Side-chain chemistry of a nanobody against a MaoC family dehydratase

This site on a MaoC family dehydratase poses a mixed chemical problem. Aromatic and aliphatic side chains lie among charged groups and exposed backbone, so a binder must cover greasy surface without stranding polar atoms away from water. All structures and outcomes here are computed rather than measured, with a model of the interface judging each change.

Target sequence: MAQENLPELVYDNLVIGEELGSYEYLLTQEMIDEYRKSVDDPKGLFPTIAVKHDATALGLAYEDNTGGVNAGNEMEFHNPPIAGKIIKVTGRVHDKYTRRDKPYLVIEATATDEDGRLIEKMRTYQMKKPDEVGKKWHPQG

Starting nanobody: QLQLVESGGGLVQAGGSMRLSCAASRNVGYYWMGWHRQAPGKQRELVAKIFYLSKEYADSVKGRFTISRDNTKNTVYLQMNSLKVEDTAVYYCAAETPNGRYEYWGQGTQVTVSS

Predicted structure:
């Protein structure tokens, strides 16, 4: 059986609405607690999870060697996460657009628990460099 | 293509400690990262795996081994304490996409525990 590798991400080939795949994980209290520390919310007023749902979902479908910068993040908080539950995450290409001659990619991930409760949605906006669209960006070695 | 390189293996006395490292050629923060081992004449078995802060261990190593990761170095560690002769094996680093579709392996590093 031949070994398969993740396809390389080529911006121009991405389609708005494209499914990136899904994955599941067991949510631990440590994951919940770590996020609260990272955003200075120790009382859990904004309950979320220390898993980058959208980045992980993109990595199911593509090896992303493209250059780019984070251009923004949006989060929708719906139901609080409960430790011990299985979280299912589904990711998709939410949007592609050009602004001031720079291409942007928006990835959205939707997290639900095993009881069907919507926990959160994450959207990450990435500004791709115009001269590197469709080019492989080598990681720092 | 993702490459994984193990290091830190060698000879150690029973009761001793050893730390294995697995350096990845690129970002693996989104993967299940794990250690497997294969003793002579045995099937390869999972030792430990980690996904973000979620950790799983084989029963035979619970309380003695600890998996951890440093995403700034793209490196996963296995701290092995209270080593036993039966821990003698080739230890392999593995990376798996969380949907299980793609799997990558290192070449392995030998750990030998002497009595």

Numbering runs sequentially along each chain, without an antibody scheme. At the start, the binder's CDR1 loop meets target Thr56 and Glu63. CDR2 lies against target Tyr23, Tyr25, the helix around Met31 and the stretch from Val51 to Thr56, while CDR3 reaches target Tyr23, Thr56, Leu60 and the N-terminal loop. Every change is in the binder, and each design is compared with the reference, the best design so far.

1. What does Tyr104Phe, at the end of CDR3, do to the interface? Result: The predicted effect is positive, and this design becomes the reference. Tyr104 only grazes target Gln3, Asn5 and Leu6, whereas phenylalanine settles against Leu6. Binder Gln1 also gains a hydrogen bond to that leucine's backbone. A ring without the hydroxyl may better suit this aliphatic neighbour.

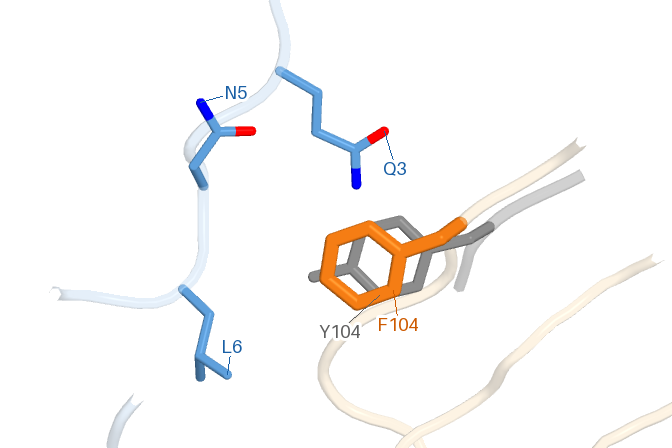
Tyr104Phe is shown with the old side chain in gray, the new one in orange, and target Gln3, Asn5 and Leu6 in blue. These views use one predicted model apiece and draw its polar contacts as dashes; the text follows the consensus of the predictions, so the two can differ.

2. How does the same substitution fare in CDR2, as Tyr52Phe? Result: The modelled interface deteriorates sharply, so Tyr52 stays. The tyrosine rests on target Val51 and hydrogen-bonds to Thr56 and the backbone of Lys52. With phenylalanine, the binder cannot be placed reliably. Only the hydroxyl differs, which suggests that its hydrogen bonds help anchor the loop.

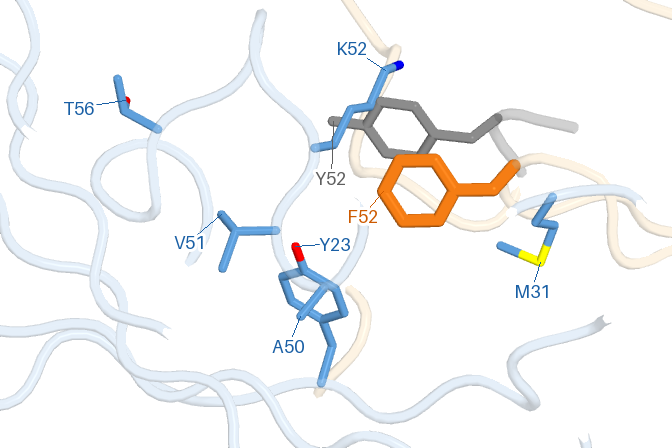
Tyr52Phe is shown among target Val51, Lys52 and Thr56.

3. What happens with Tyr102Leu in CDR3? Result: The predicted effect is strongly negative, and the reference stands. Tyr102 lies against Asn5 and Leu6 in the target's N-terminal loop, but the leucine design has no dependable binding geometry. Leucine is hydrophobic too, yet its shorter, branched shape probably cannot replace a broad ring with a polar tip.

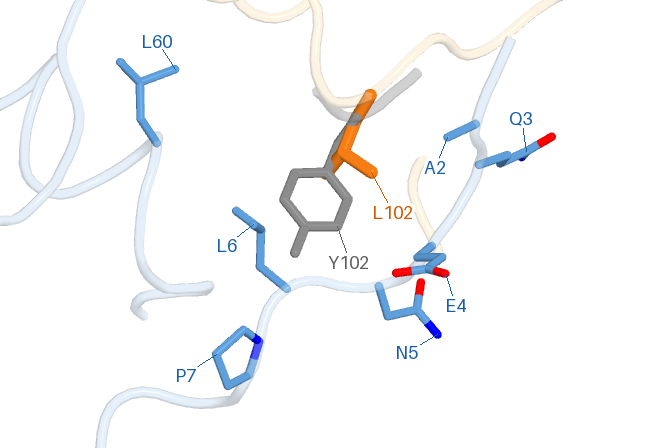
Tyr102Leu appears beside target Glu4, Asn5, Leu6 and Leu60.

4. What follows from enlarging a CDR2 ring with Phe51Trp? Result: The modelled interface improves, and Trp51 is carried forward. Phenylalanine contacts target Tyr23 and Tyr25; tryptophan keeps both and reaches Val51 as well. Binder Thr97 also comes to rest on target Leu60. The larger indole plausibly spans more of the hydrophobic surface between the target's strand and loop.

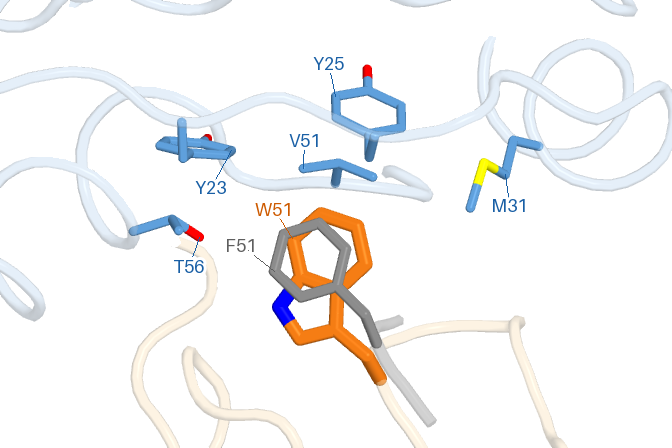
Phe51Trp is drawn with target Tyr23, Tyr25 and Val51.

5. How do Arg101Thr and Tyr102Thr act together in CDR3? Result: Their predicted effect is strongly negative, and neither is kept. Arg101 forms a salt bridge with target Glu4, and Tyr102 covers target Glu4, Asn5 and Leu6. Thr101 merely brushes Glu4, and Thr102 skims Glu4 and Leu6. Short, neutral side chains give up both charge pairing and coverage, though the cost of each loss cannot be separated.

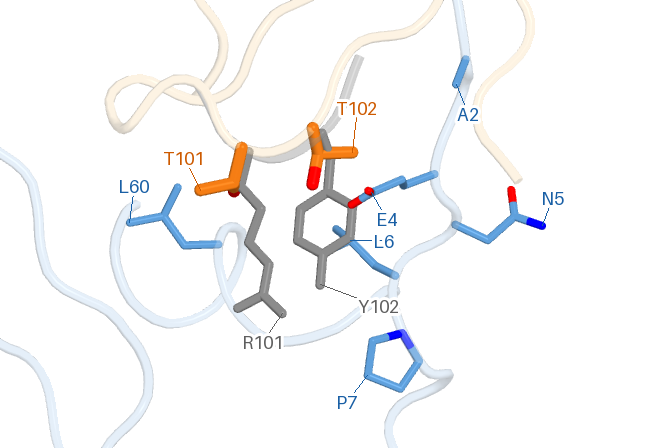
Arg101Thr and Tyr102Thr are shown near target Glu4, Asn5 and Leu6.

6. What comes of pairing Trp51Phe in CDR2 with Pro98Leu in CDR3? Result: The modelled interface deteriorates greatly, leaving the reference unchanged. Trp51 contacts target Tyr23, Tyr25 and Val51, while Pro98 nestles against target Tyr23, Thr56 and Leu60. The new design's placement is uncertain. Losing proline's compact, rigid ring may add to the cost of shrinking residue 51, but Pro98Leu is not tested alone.

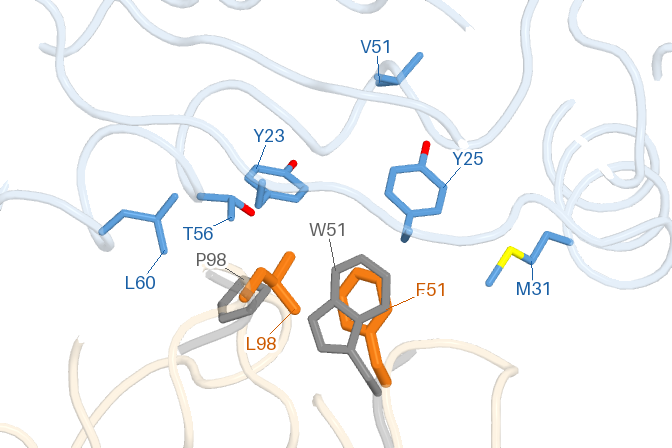
Trp51Phe and Pro98Leu appear with target Tyr23, Tyr25, Val51, Thr56 and Leu60.

7. What is the effect of removing a CDR3 side chain through Asn99Gly? Result: The predicted effect is negative by a wide margin, so Asn99 remains. Asparagine leans on target Leu60, and the glycine design yields no trustworthy arrangement of the complex. Glycine removes the side chain and loosens the backbone, either of which could unsettle the loop.

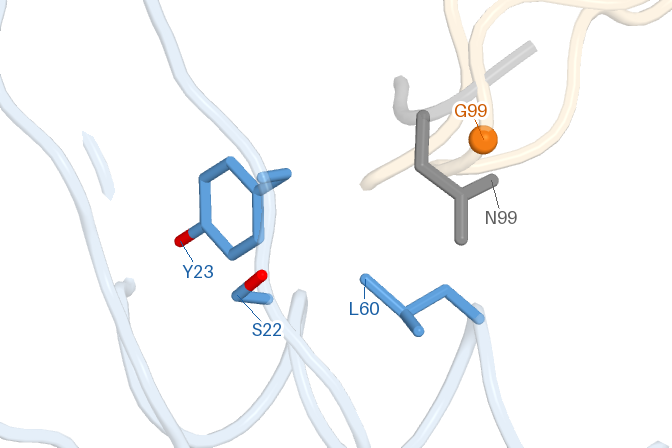
Asn99Gly is laid onto the reference pose beside target Ser22, Tyr23 and Leu60.

8. How does the design respond to Tyr30Asn in CDR1 with Glu103Arg in CDR3? Result: The modelled interface improves, and both changes enter the reference. Tyr30 lies on the target helix at Ala55 and Thr56. Asparagine keeps the Thr56 contact and hydrogen-bonds to the Ala55 backbone, although binder Tyr31 loses its hydrogen bond to the backbone of target Gly59. Residue 103 has no steady target contact before or after. A smaller residue 30 may fit the helix better, but the charge reversal could also contribute.

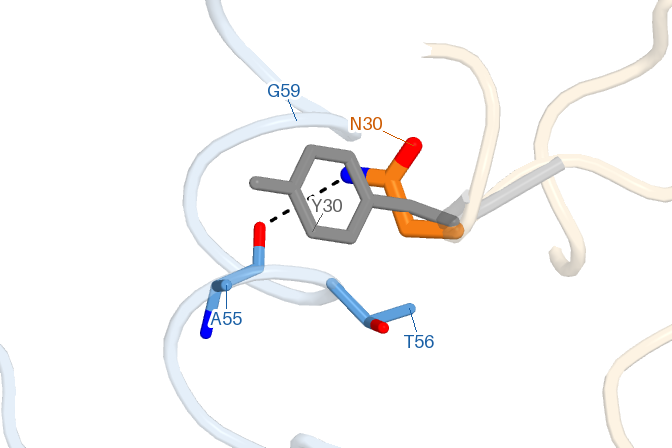
Tyr30Asn is shown against target Ala55, Thr56 and Gly59.

9. What does Trp51Phe do by itself? Result: The predicted effect is negative, and tryptophan is retained. Where the indole sits firmly against target Tyr23, Tyr25 and Val51, phenylalanine makes only glancing contact. This agrees with design 4 and supports the inference that this patch suits the larger ring.

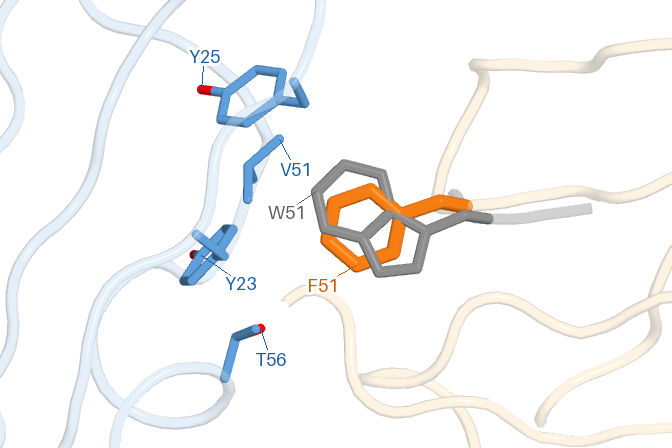
Trp51Phe is drawn beside target Tyr23, Tyr25, Val51 and Thr56.

10. What happens when Asn99Arg puts a positive charge in CDR3? Result: The modelled interface deteriorates severely, and the change is dropped. Asn99 contacts target Leu60, whereas the arginine design has no well-defined position on the target. A long, charged side chain may be hard to accommodate beside that leucine.

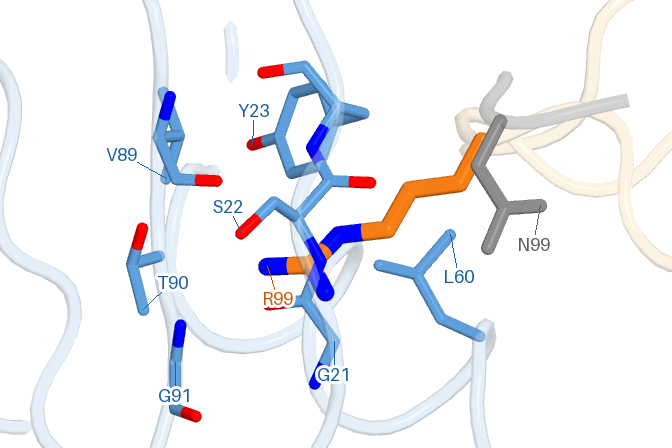
Asn99Arg is overlaid on the reference pose near target Ser22, Tyr23, Leu60 and Thr90.

11. How do Asn30Gln in CDR1 and Leu53Phe in CDR2 fare together? Result: The predicted effect is about neutral, and the reference is kept. Glutamine preserves contact with target Thr56 but loses the hydrogen bond to the Ala55 backbone. Leu53 touches target Glu30, Met31 and Glu34; phenylalanine gives up Glu30 and adds Tyr35 and Ala50. Binder Val5 also meets target Pro139. Gains and losses may cancel, or both changes may matter little.

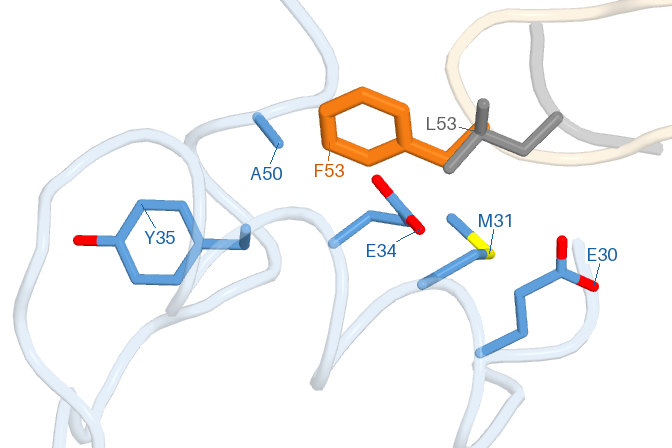
Leu53Phe appears among target Glu30, Met31, Glu34, Tyr35 and Ala50.

12. What does the hydrophobic substitution Asn99Ile bring? Result: A large negative effect is predicted, and Asn99 stays. Isoleucine might seem a natural partner for target Leu60, which asparagine touches, yet no reliable complex emerges. Since glycine and arginine also fare badly, asparagine may be supporting the loop's shape. Its contact alone does not explain such sensitivity.

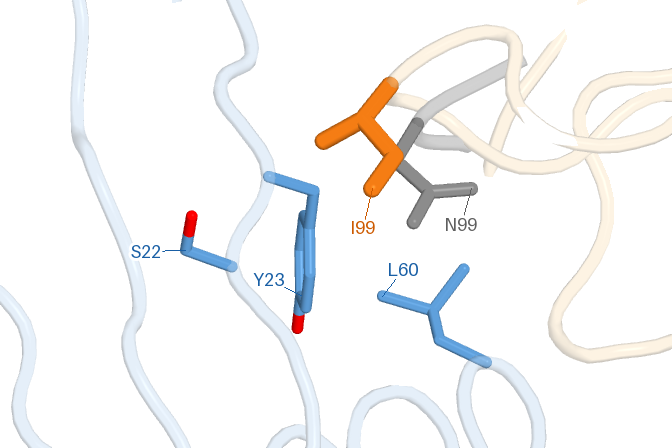
Asn99Ile is shown with target Ser22, Tyr23 and Leu60.

13. What follows when Tyr52Gln exchanges a CDR2 ring for an amide? Result: The modelled interface deteriorates, and the reference holds. Tyrosine contacts target Ala50 and Val51 and hydrogen-bonds to Thr56 and the Lys52 backbone; glutamine instead rests on target Ile49. Binder Trp51 loses target Val51, binder Asn30 shifts its hydrogen bond from target Ala55 to Tyr23, and binder Gln1 trades a hydrogen bond with target Glu63 for simple contact. A flexible amide apparently cannot reproduce a hydroxyl held in place by a ring.

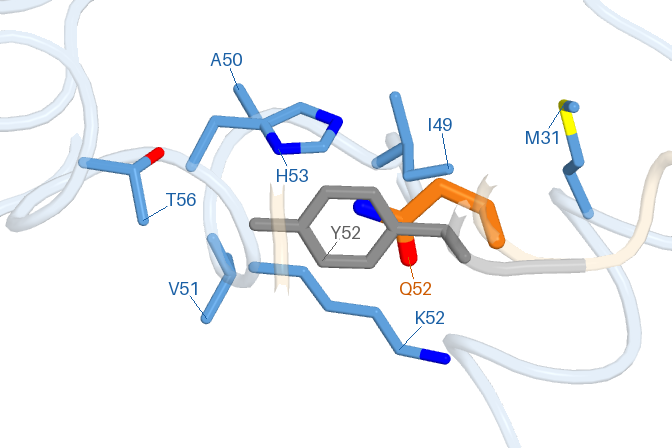
Tyr52Gln is drawn with target Ile49, Ala50, Val51, Lys52 and Thr56.

14. How does Tyr31Ser in CDR1 affect the design? Result: The predicted effect is strongly negative, so Tyr31 is kept. The tyrosine makes only faint contact with target Leu6 and Gly59, yet with serine the binder's placement becomes uncertain. These contacts do not account for the loss; the ring may brace the binder's own loops.

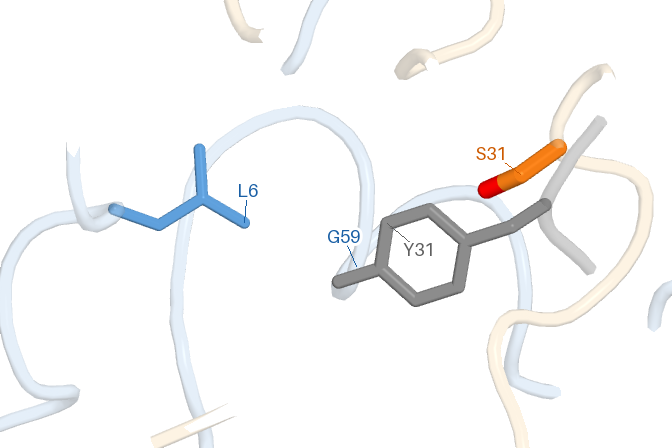
Tyr31Ser appears near target Leu6 and Gly59.

15. What do Gly29Glu and Asn30Leu do together in CDR1? Result: The modelled interface improves, and both are carried forward. Gly29 has no lasting target contact, whereas glutamate lies along target Lys52 and forms a salt bridge with it. Leu30 gives up the backbone hydrogen bond to target Ala55 but rests against Ala55 and Thr56. Binder Ser25 loses contact with target Trp137. Charge pairing and nonpolar contact plausibly outweigh the losses, though neither change can be credited alone.

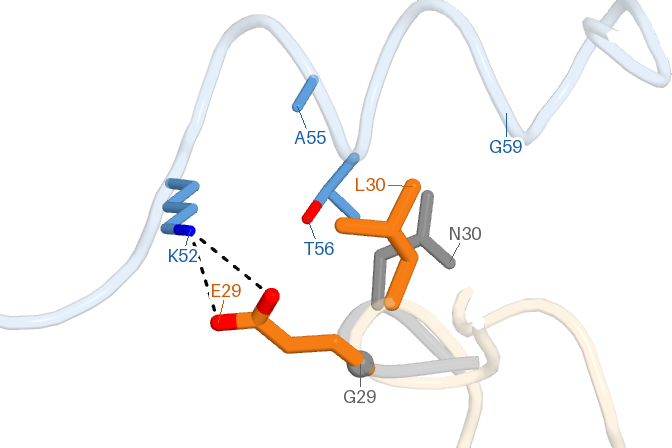
Gly29Glu and Asn30Leu are shown beside target Lys52, Ala55, Thr56 and Gly59.

Design 15 is the best overall, with a confidently modelled interface that ranks far above the start. It carries Gly29Glu, Tyr30Leu, Phe51Trp, Glu103Arg and Tyr104Phe.

Final nanobody: QLQLVESGGGLVQAGGSMRLSCAASRNVELYWMGWHRQAPGKQRELVAKIWYLSKEYADSVKGRFTISRDNTKNTVYLQMNSLKVEDTAVYYCAAETPNGRYRFWGQGTQVTVSS

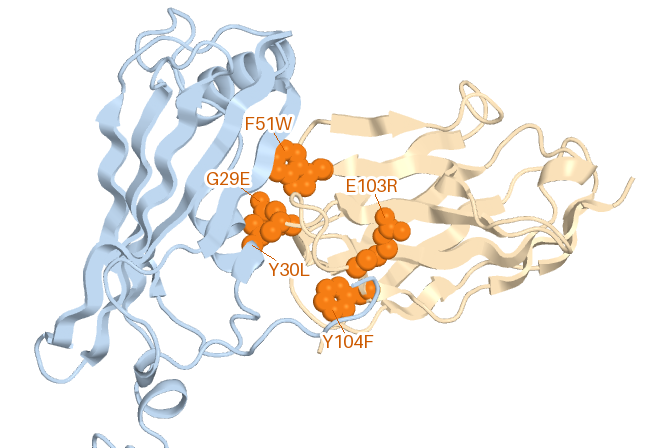
The final complex shows the target in pale blue and the binder in pale orange, with side chains that differ from the start as orange spheres.

Against this target, the predictions favor a CDR2 with a large aromatic, Trp51, across target Tyr23, Tyr25 and Val51, and with Tyr52 hydrogen-bonding to target Thr56 and the Lys52 backbone. Binder Leu53 covers the neighbouring helix. In CDR3 they favor compact Pro98 and Asn99 against target Leu60, positive Arg101 opposite target Glu4, and the rings of Tyr102 and Phe104 by the target's N-terminal loop. In CDR1 they favor keeping Tyr31, with acidic Glu29 facing target Lys52 and aliphatic Leu30 on the helix. Support for binder positions 29, 30, 53, 98, 101 and 103 comes only from paired changes, and the salt bridge from binder Arg26 to target Glu63 is untested.

The predictions argue against shrinking the binder's aromatics at 31, 51 and 102, removing the hydroxyl or ring of Tyr52, and replacing Asn99 with glycine, arginine or isoleucine. They also caution against treating a residue as expendable because it makes little contact with the target.